# Side-chain changes in a minibinder against a bacterial nuclear transport factor 2 family protein

An exposed valine, set in a helix just beyond two acidic loop residues, marks the binding site on this bacterial protein of the nuclear transport factor 2 family. The binder is a helical minibinder of 83 residues. All structures and all gains or losses in binding are computed predictions, and none has been checked by experiment.

Target sequence, possibly a single domain: MPETTDTLQGLDPAIRAFFDATNSEDTVAFLAAFAPAAVLNDWGRVFRGLDKIAEWNVAENIGVHSRIAVLGTCPATDGRGGLEVKIKVSGEGYNGGGSFVFTTAEGRITSVLIQG

Starting binder: NEREEKEKEVKELVKEAKELVEEVKKKGGDEDKGKKKNNKQIFRLIRLLSSLIRQVDEEDFEVVIVLLKVLIPKLKKALKEKQ

The two are predicted to dock like this:
């Protein structure tokens, strides 16, 4: 039987913070969810560290009023123990479906892979 | 100590951000007069900076410093390109 409970309720707190901060346009909470050396990979464009992730956030995410609906989660098939979060984005930038694959350590996001 | 130095840096960056936001508000009367693309980016940056300024006393200084160091140059560049 597929899981029918609230998928946001079961998310790692840092991963939940990623989405909650995006949807409330809270740039401080967004960055606070990441480890200092975290890496965000957006379809092959790599943003290492908080300053580069903040630039991505301003150019591609909160700064263009993205809203993200979480549709479901499953273990990633990446061999790294990541969590795949299926999503739909709306806003002044990208609009459409895709997935975010997260890894975390010590309560913070260590990587995000953005893919379709 | 390191925390005191970061707090001082935050205050300096916040002062710079406030002055920049105020200068844009004093010069900008009618929002419809500039080029559409630059005006939209300028208003987005003003909105993000103003929101950040309001949060400063309640948040982690390290993250705030990163954000101010990203947003301030972007706004300055956008204002330069408007002229």
């Amino acid at each position: 039987m597929p899981e029918t409970t609230d998928t946001l309720q079961g998310l790692d707190p840092a991963i939940r913070a990623f989405f909650d901060a995006t949807n409330s346009e809270d740039t401080v909470a967004f960055l606070a969810a990441f480890a200092p050396a975290a890496v965000l990979n957006d379809w092959g464009r790599v943003f290492r560290g908080l300053d580069k992730i903040a630039e991505w956030n301003v150019a591609e995410n909160i700064g263009v009023h993205s809203r993200i609906a979480v549709l479901g989660t499953c273990p990633a098939t990446d061999g790294r123990g990541g969590l795949e979060v299926k999503i739909k984005v709306s806003g002044e930038g990208y609009n459409g479906g895709g997935s975010f694959v997260f890894t975390t350590a010590e309560g913070r996001i260590t990587s995000v892979l953005i893919q379709g | 100590n390191e925390r005191e130095e970061k707090e001082k840096e935050v205050k300096e960056l916040v002062k710079e951000a406030k002055e920049l936001v105020e200068e844009v508000k004093k010069k900008g009367g009618d929002e419809d007069k500039g080029k559409k693309k630059n005006n939209k980016q300028i208003f987005r940056l003003i909105r993000l900076l103003s929101s950040l300024i309001r949060q400063v006393d309640e948040e982690d200084f390290e993250v705030v410093i990163v954000l101010l160091k990203v947003l301030i140059p972007k706004l300055k560049k956008a204002l330069k390109e408007k002229q």

The valine is target V28, which forms a largely nonpolar patch with T27, L31 and A32. Binder helix 3 covers the patch with V63 and L67, while its V66, V70, L71 and K74 follow the target from L50 to V58. From helix 2, binder L48 meets target V58, and Q55 hydrogen-bonds to target D26. Binder K40 and R44 form salt bridges with target E92, as R47 does with target E25. Each step mutates the best design so far and is compared with it.

## Helix 2 and the target loops

Step 1 introduces R44T, and the design ranks higher. The arginine lies against target V64 and pairs with E92, whereas the threonine rests on target G63. Elsewhere, binder Q55 gains contact with target V28, and binder L71 eases away from V58. A short side chain may fit this loop well enough to outweigh the lost salt bridge. R44T is carried forward.

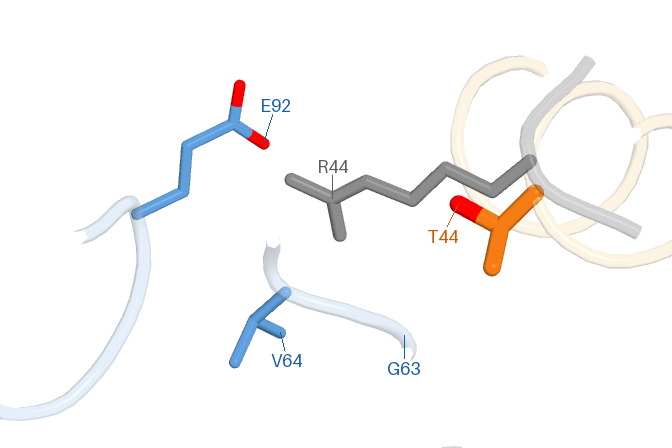
R44T beside target G63, V64 and E92, with the old side chain gray, the new one orange and target residues blue. Each close-up shows one of several predicted models, with close polar atoms joined by dashes; the description keeps to bonds found in a majority of the models.

## The face over the target helices

Step 2 combines L52E, L67K and L71I and ranks far lower. Beforehand, binder L67 sits on target T27, V28 and L31, while L52 and L71 only graze target V28 and V58, respectively. The variant cannot be placed reliably, so its contacts are unknown. New charges at the nonpolar patch are a plausible cause, although no mutation is tested alone.

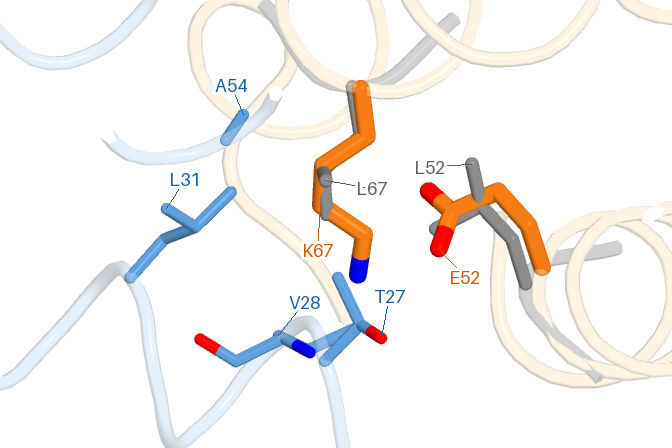
L67K and L52E near target T27, V28, L31 and A54.

In step 3, L48P, D60S, L67K and K74Q together rank far lower, and no dependable binding geometry emerges. In the best design so far, binder L48 meets target V58, K74 meets target E55, and D60 has no stable partner. Besides placing lysine at the patch again, this set puts a proline inside helix 2, where it could disrupt the backbone hydrogen bonds.

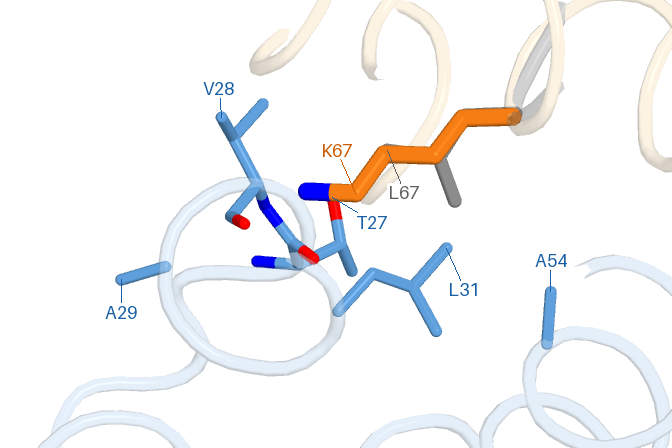
L67K superimposed on the earlier pose, with target T27, V28, A29, L31 and A54.

V66I, in step 4, leaves the ranking about level and is not kept. The binder valine touches target L50 and D51, and the isoleucine reaches L31 as well. There appears to be room for an extra methyl group, but little to gain from it.

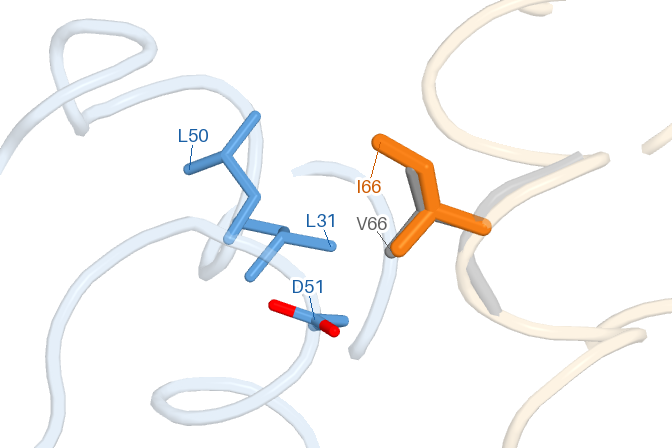
V66I with target L31, L50 and D51.

Step 5 tests L45I, which ranks about the same. The leucine only brushes target V58, and the isoleucine makes no lasting contact, consistent with a position at the margin of the interface. The binder keeps L45.

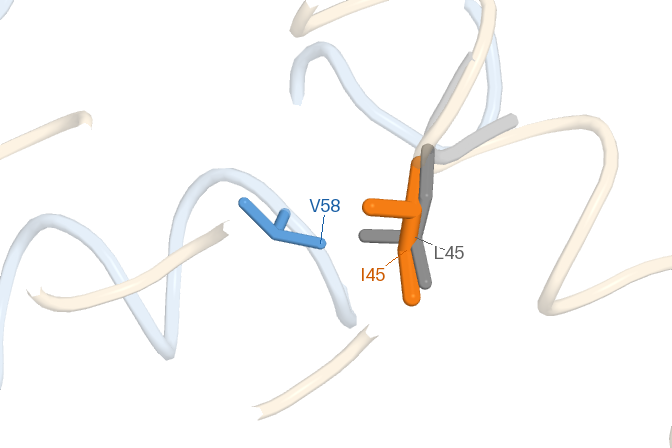
L45I and target V58.

With D32E, I46M, V63I and V64I, step 6 ranks higher. Binder I63 covers target V28, L31 and A32, as the valine does before it. Position 64 still only skims V28, and positions 32 and 46 have no stable target contact. In helix 2, K40 settles against target E92 and T44 gains packing and a hydrogen bond with target H65, while R47 loses hydrogen bonds to H65 and the backbone of target I62 and G63. Fuller coverage of the patch by I63 may help, but its share cannot be separated. All four mutations are carried forward.

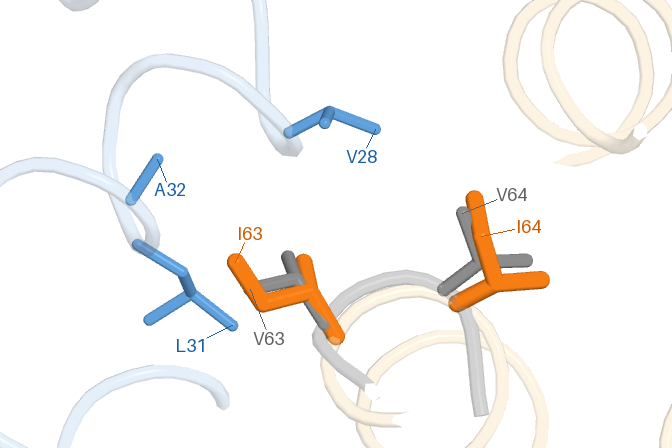
V63I and V64I near target V28, L31 and A32.

## The acidic rim and the V28 patch

Step 7 makes K40Y, R47H, Q55L and E59F, and the result ranks far lower. Binder K40 and R47 had formed salt bridges with target E92 and E25, while Q55 and E59 lay against target V28. The new arrangement is too uncertain to interpret. Tyrosine and a mostly neutral histidine would be poor substitutes for those positive charges, and the nonpolar additions near V28 evidently do not rescue the set.

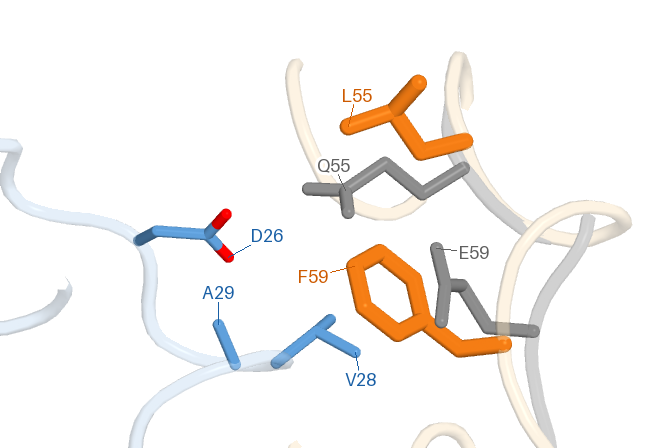
E59F and Q55L overlaid on the earlier pose, with target D26, V28 and A29.

The step 8 variant, carrying I64T, L67K and K74M, ranks far lower and has no trustworthy placement. Before mutation, binder I64 is at the fringe of target V28, L67 is on the patch, and K74 lies along target V58. Lysine at 67 is shared with steps 2 and 3, which strengthens the suspicion that burying a charge here is costly.

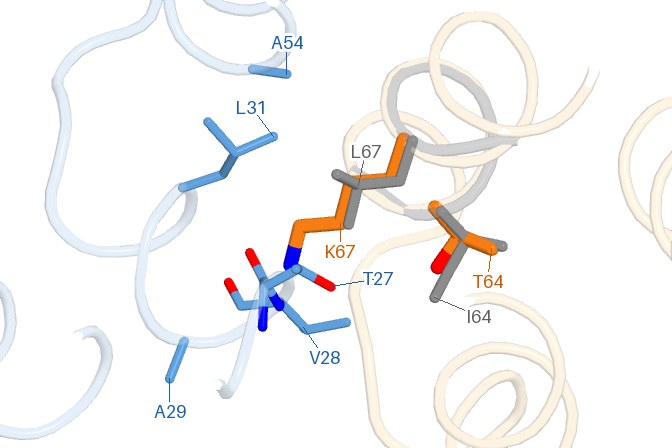
L67K and I64T on the earlier pose, with target T27, V28, A29, L31 and A54.

Step 9 brings K40A, L52Y, I63T and K74L; it ranks far lower. Alanine cannot keep the salt bridge to target E92, and threonine puts a hydroxyl where binder I63 covers target V28, L31 and A32. Tyrosine adds bulk beside V28, and leucine replaces the lysine on target V58. Any of these could contribute, and the modelled complex is too doubtful to distinguish them.

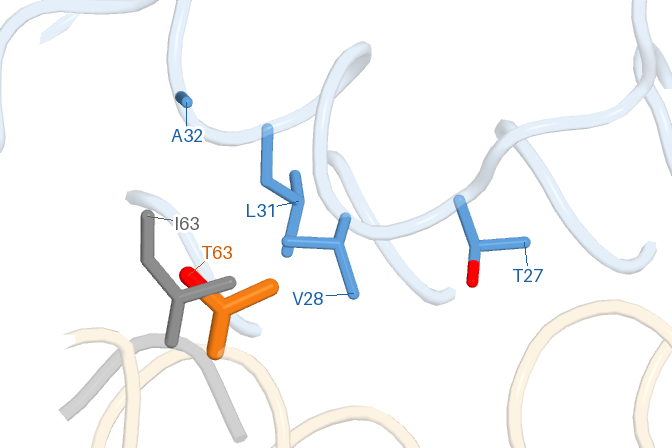
I63T superimposed on the earlier pose, with target T27, V28, L31 and A32.

## Helix 3 and the amino terminus

V66F alone, in step 10, ranks far lower. The binder valine sits against target L50 and D51, but the phenylalanine meets target P36 and R108, with the binder docked differently. Since isoleucine is tolerated here in step 4, the likely problem is the size and rigidity of the ring, which may not fit the original arrangement.

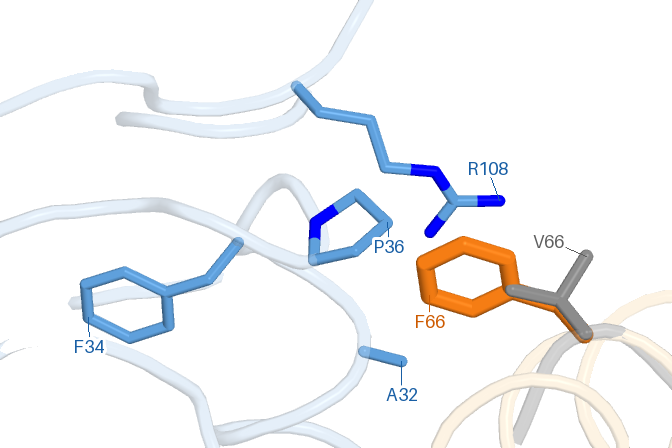
V66F with target A32, F34, P36 and R108, the old binder overlaid on the new pose.

The ranking is essentially unchanged by N1S in step 11. Neither residue at the binder's amino terminus engages the target consistently, and the mutation is dropped.

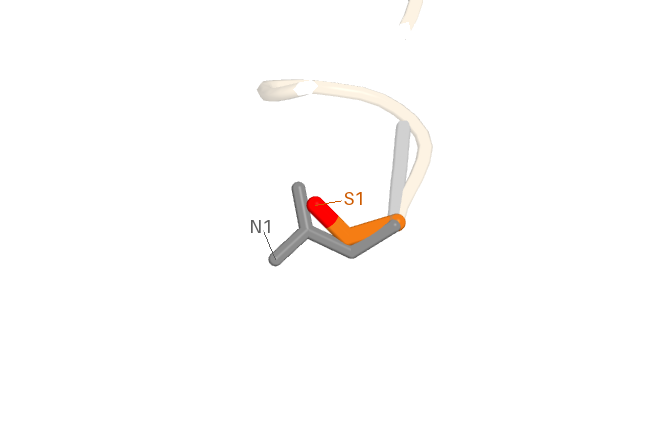
N1S, with no target residue near enough to draw.

## The contact faces of helices 2 and 3

Step 12 joins R47I, I64A and L67R and ranks far lower, without a reliable docking model. Isoleucine removes the charge that pairs with target E25, and alanine trims a marginal contact with target V28. Arginine replaces the leucine on target T27, V28 and L31, where, like lysine, it probably finds no good partner for its charge.

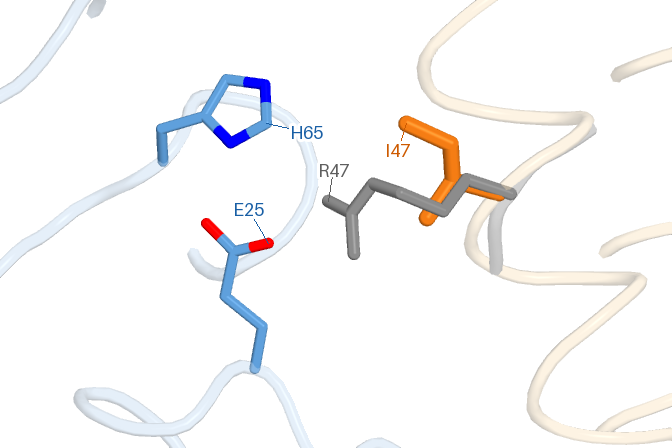
R47I overlaid on the earlier pose, with target E25 and H65.

For T44L, R47Y, Q55Y and L67F in step 13, the ranking is far lower and the binder's position is unresolved. Leucine lacks the hydroxyl of binder T44, which hydrogen-bonds to target H65, and tyrosine cannot reproduce the salt bridge from R47 to target E25. The rings at 55 and 67 both replace residues that rest on target V28 and may crowd it. Phenylalanine at 67 cannot be judged separately.

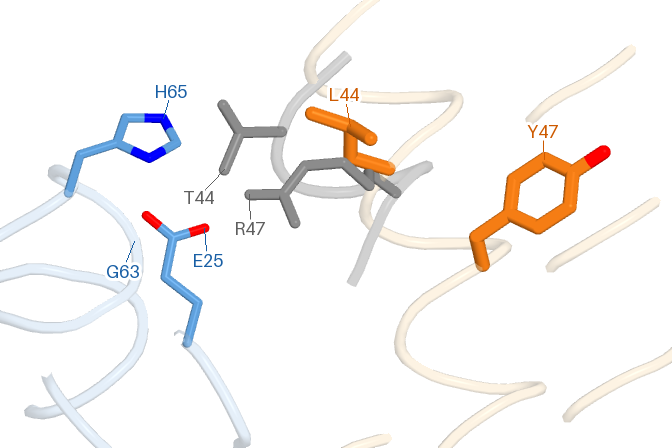
T44L and R47Y on the earlier pose, with target E25, G63 and H65.

Step 14 introduces L52V, E59A and K74M, which together rank higher. Binder V52 lightly touches target T27 as well as V28, and A59 keeps only a trace of the glutamate's contact with V28. M74 lies on target V58, as the lysine did, and binder Q55 regains its hydrogen bond to target D26. Removing a negative charge near D26 may help, as may giving V58 an uncharged neighbor, but neither effect is isolated. The result also suggests that K74M is not the main fault in step 8. All three mutations are carried forward.

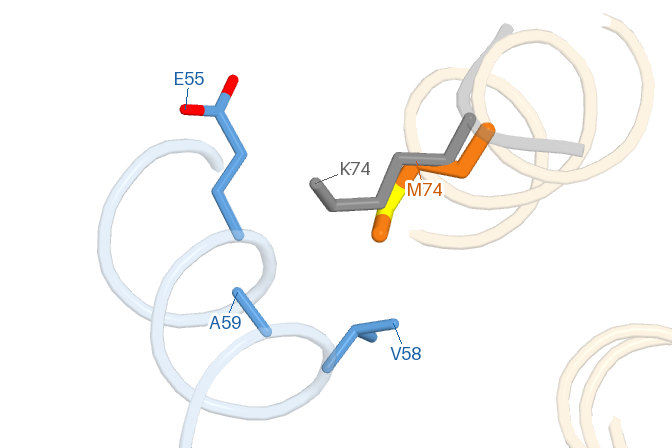
K74M beside target E55, V58 and A59.

In step 15, the set K40N, L67Y, V70I and L71K ranks far lower. The binder residues replaced are all engaged: K40 with target E92, L67 with the V28 patch, V70 with target A54 and E55, and L71 with target V58. The new contacts cannot be assigned with confidence. A lost salt bridge, a bulky phenol on the patch and a charge beside V58 are all possible causes.

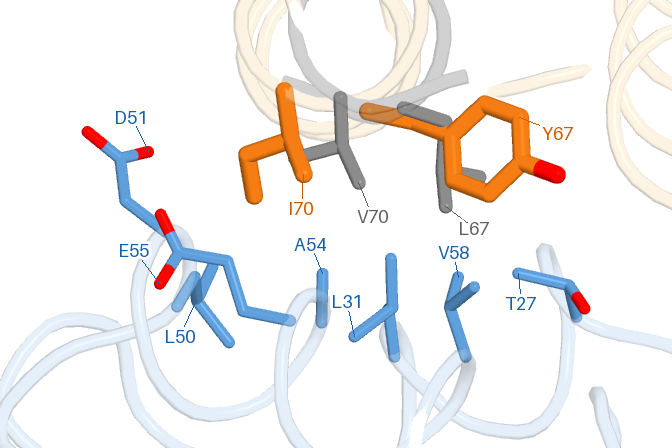
V70I and L67Y among target T27, L31, L50, D51, A54, E55 and V58.

## Helix 1 and position 41

Step 16, with E5R, E19K and Q41R, ranks about level with the best design so far. None of these binder positions holds a target contact before or after, although binder M74 picks up contact with target E55. Extra positive charge without a direct partner seems to offer little, despite the acidic site. The mutations are not retained.

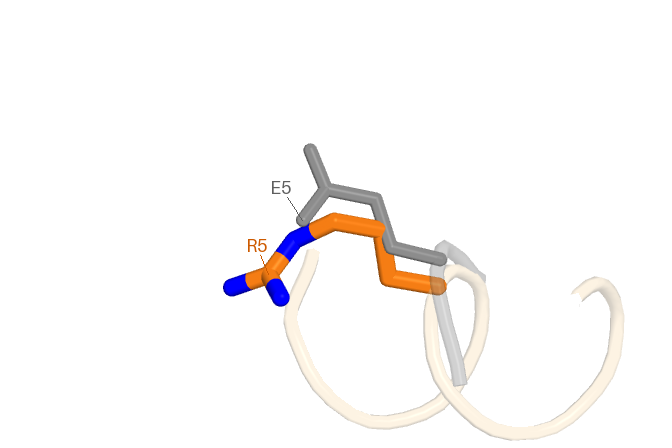
E5R, with no target residue within drawing range.

Step 17 makes V10I and ranks about the same. Neither side chain at this helix 1 position has a persistent target contact, and the binder keeps V10.

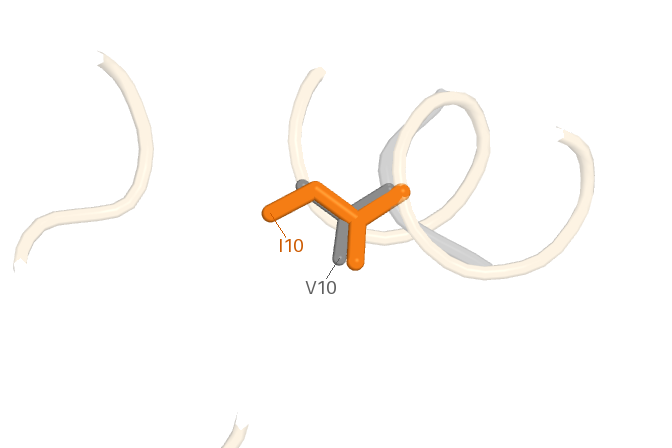
V10I, with no target residue close enough to show.

## The interface as a whole

The best design overall comes from step 14 and carries D32E, R44T, I46M, L52V, E59A, V63I, V64I and K74M. It ranks far higher than the starting binder, and its interface is predicted with confidence.

Final binder: NEREEKEKEVKELVKEAKELVEEVKKKGGDEEKGKKKNNKQIFTLMRLLSSVIRQVDEADFEIIIVLLKVLIPMLKKALKEKQ

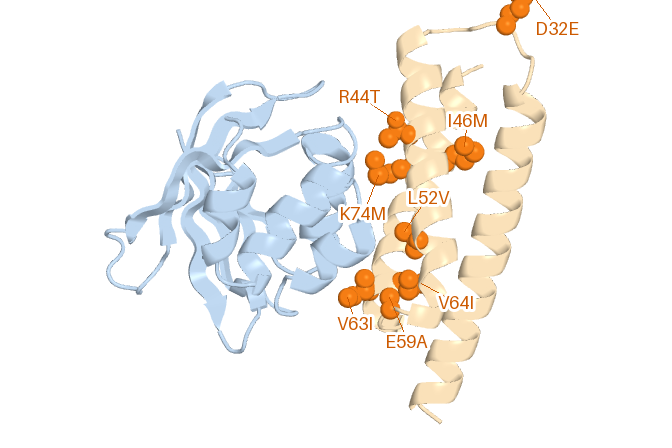
The final complex, with the target pale blue, the binder pale orange and side chains that differ from the start as orange spheres.

Against this target, the predictions favor an aliphatic face on binder helix 3. I63 and L67 cover the patch around target V28 and L31, and V66 fits against target L31, L50 and D51. V70 meets target A54 and E55, while L71 and M74 share target V58.

On helix 2, they favor polar side chains with specific partners: a positive K40 for target E92, a small hydroxyl-bearing T44 for target G63 and H65, and Q55 for a hydrogen bond to target D26. Between these, binder L48 rests on target T27 and I62. The smaller V52 and A59 suit the edge of the patch, at least in combination with M74. Every set that replaces binder R47 ranks far lower, although its salt bridge is not among the final contacts, so its own role is uncertain.

The predictions disfavor phenylalanine at binder position 66, the only penalty traced to a single mutation. Less certainly, because the evidence comes from combined mutations, they argue against charged or aromatic residues at 67, a polar residue at 63, proline at 48 and loss of the positive charge at 40.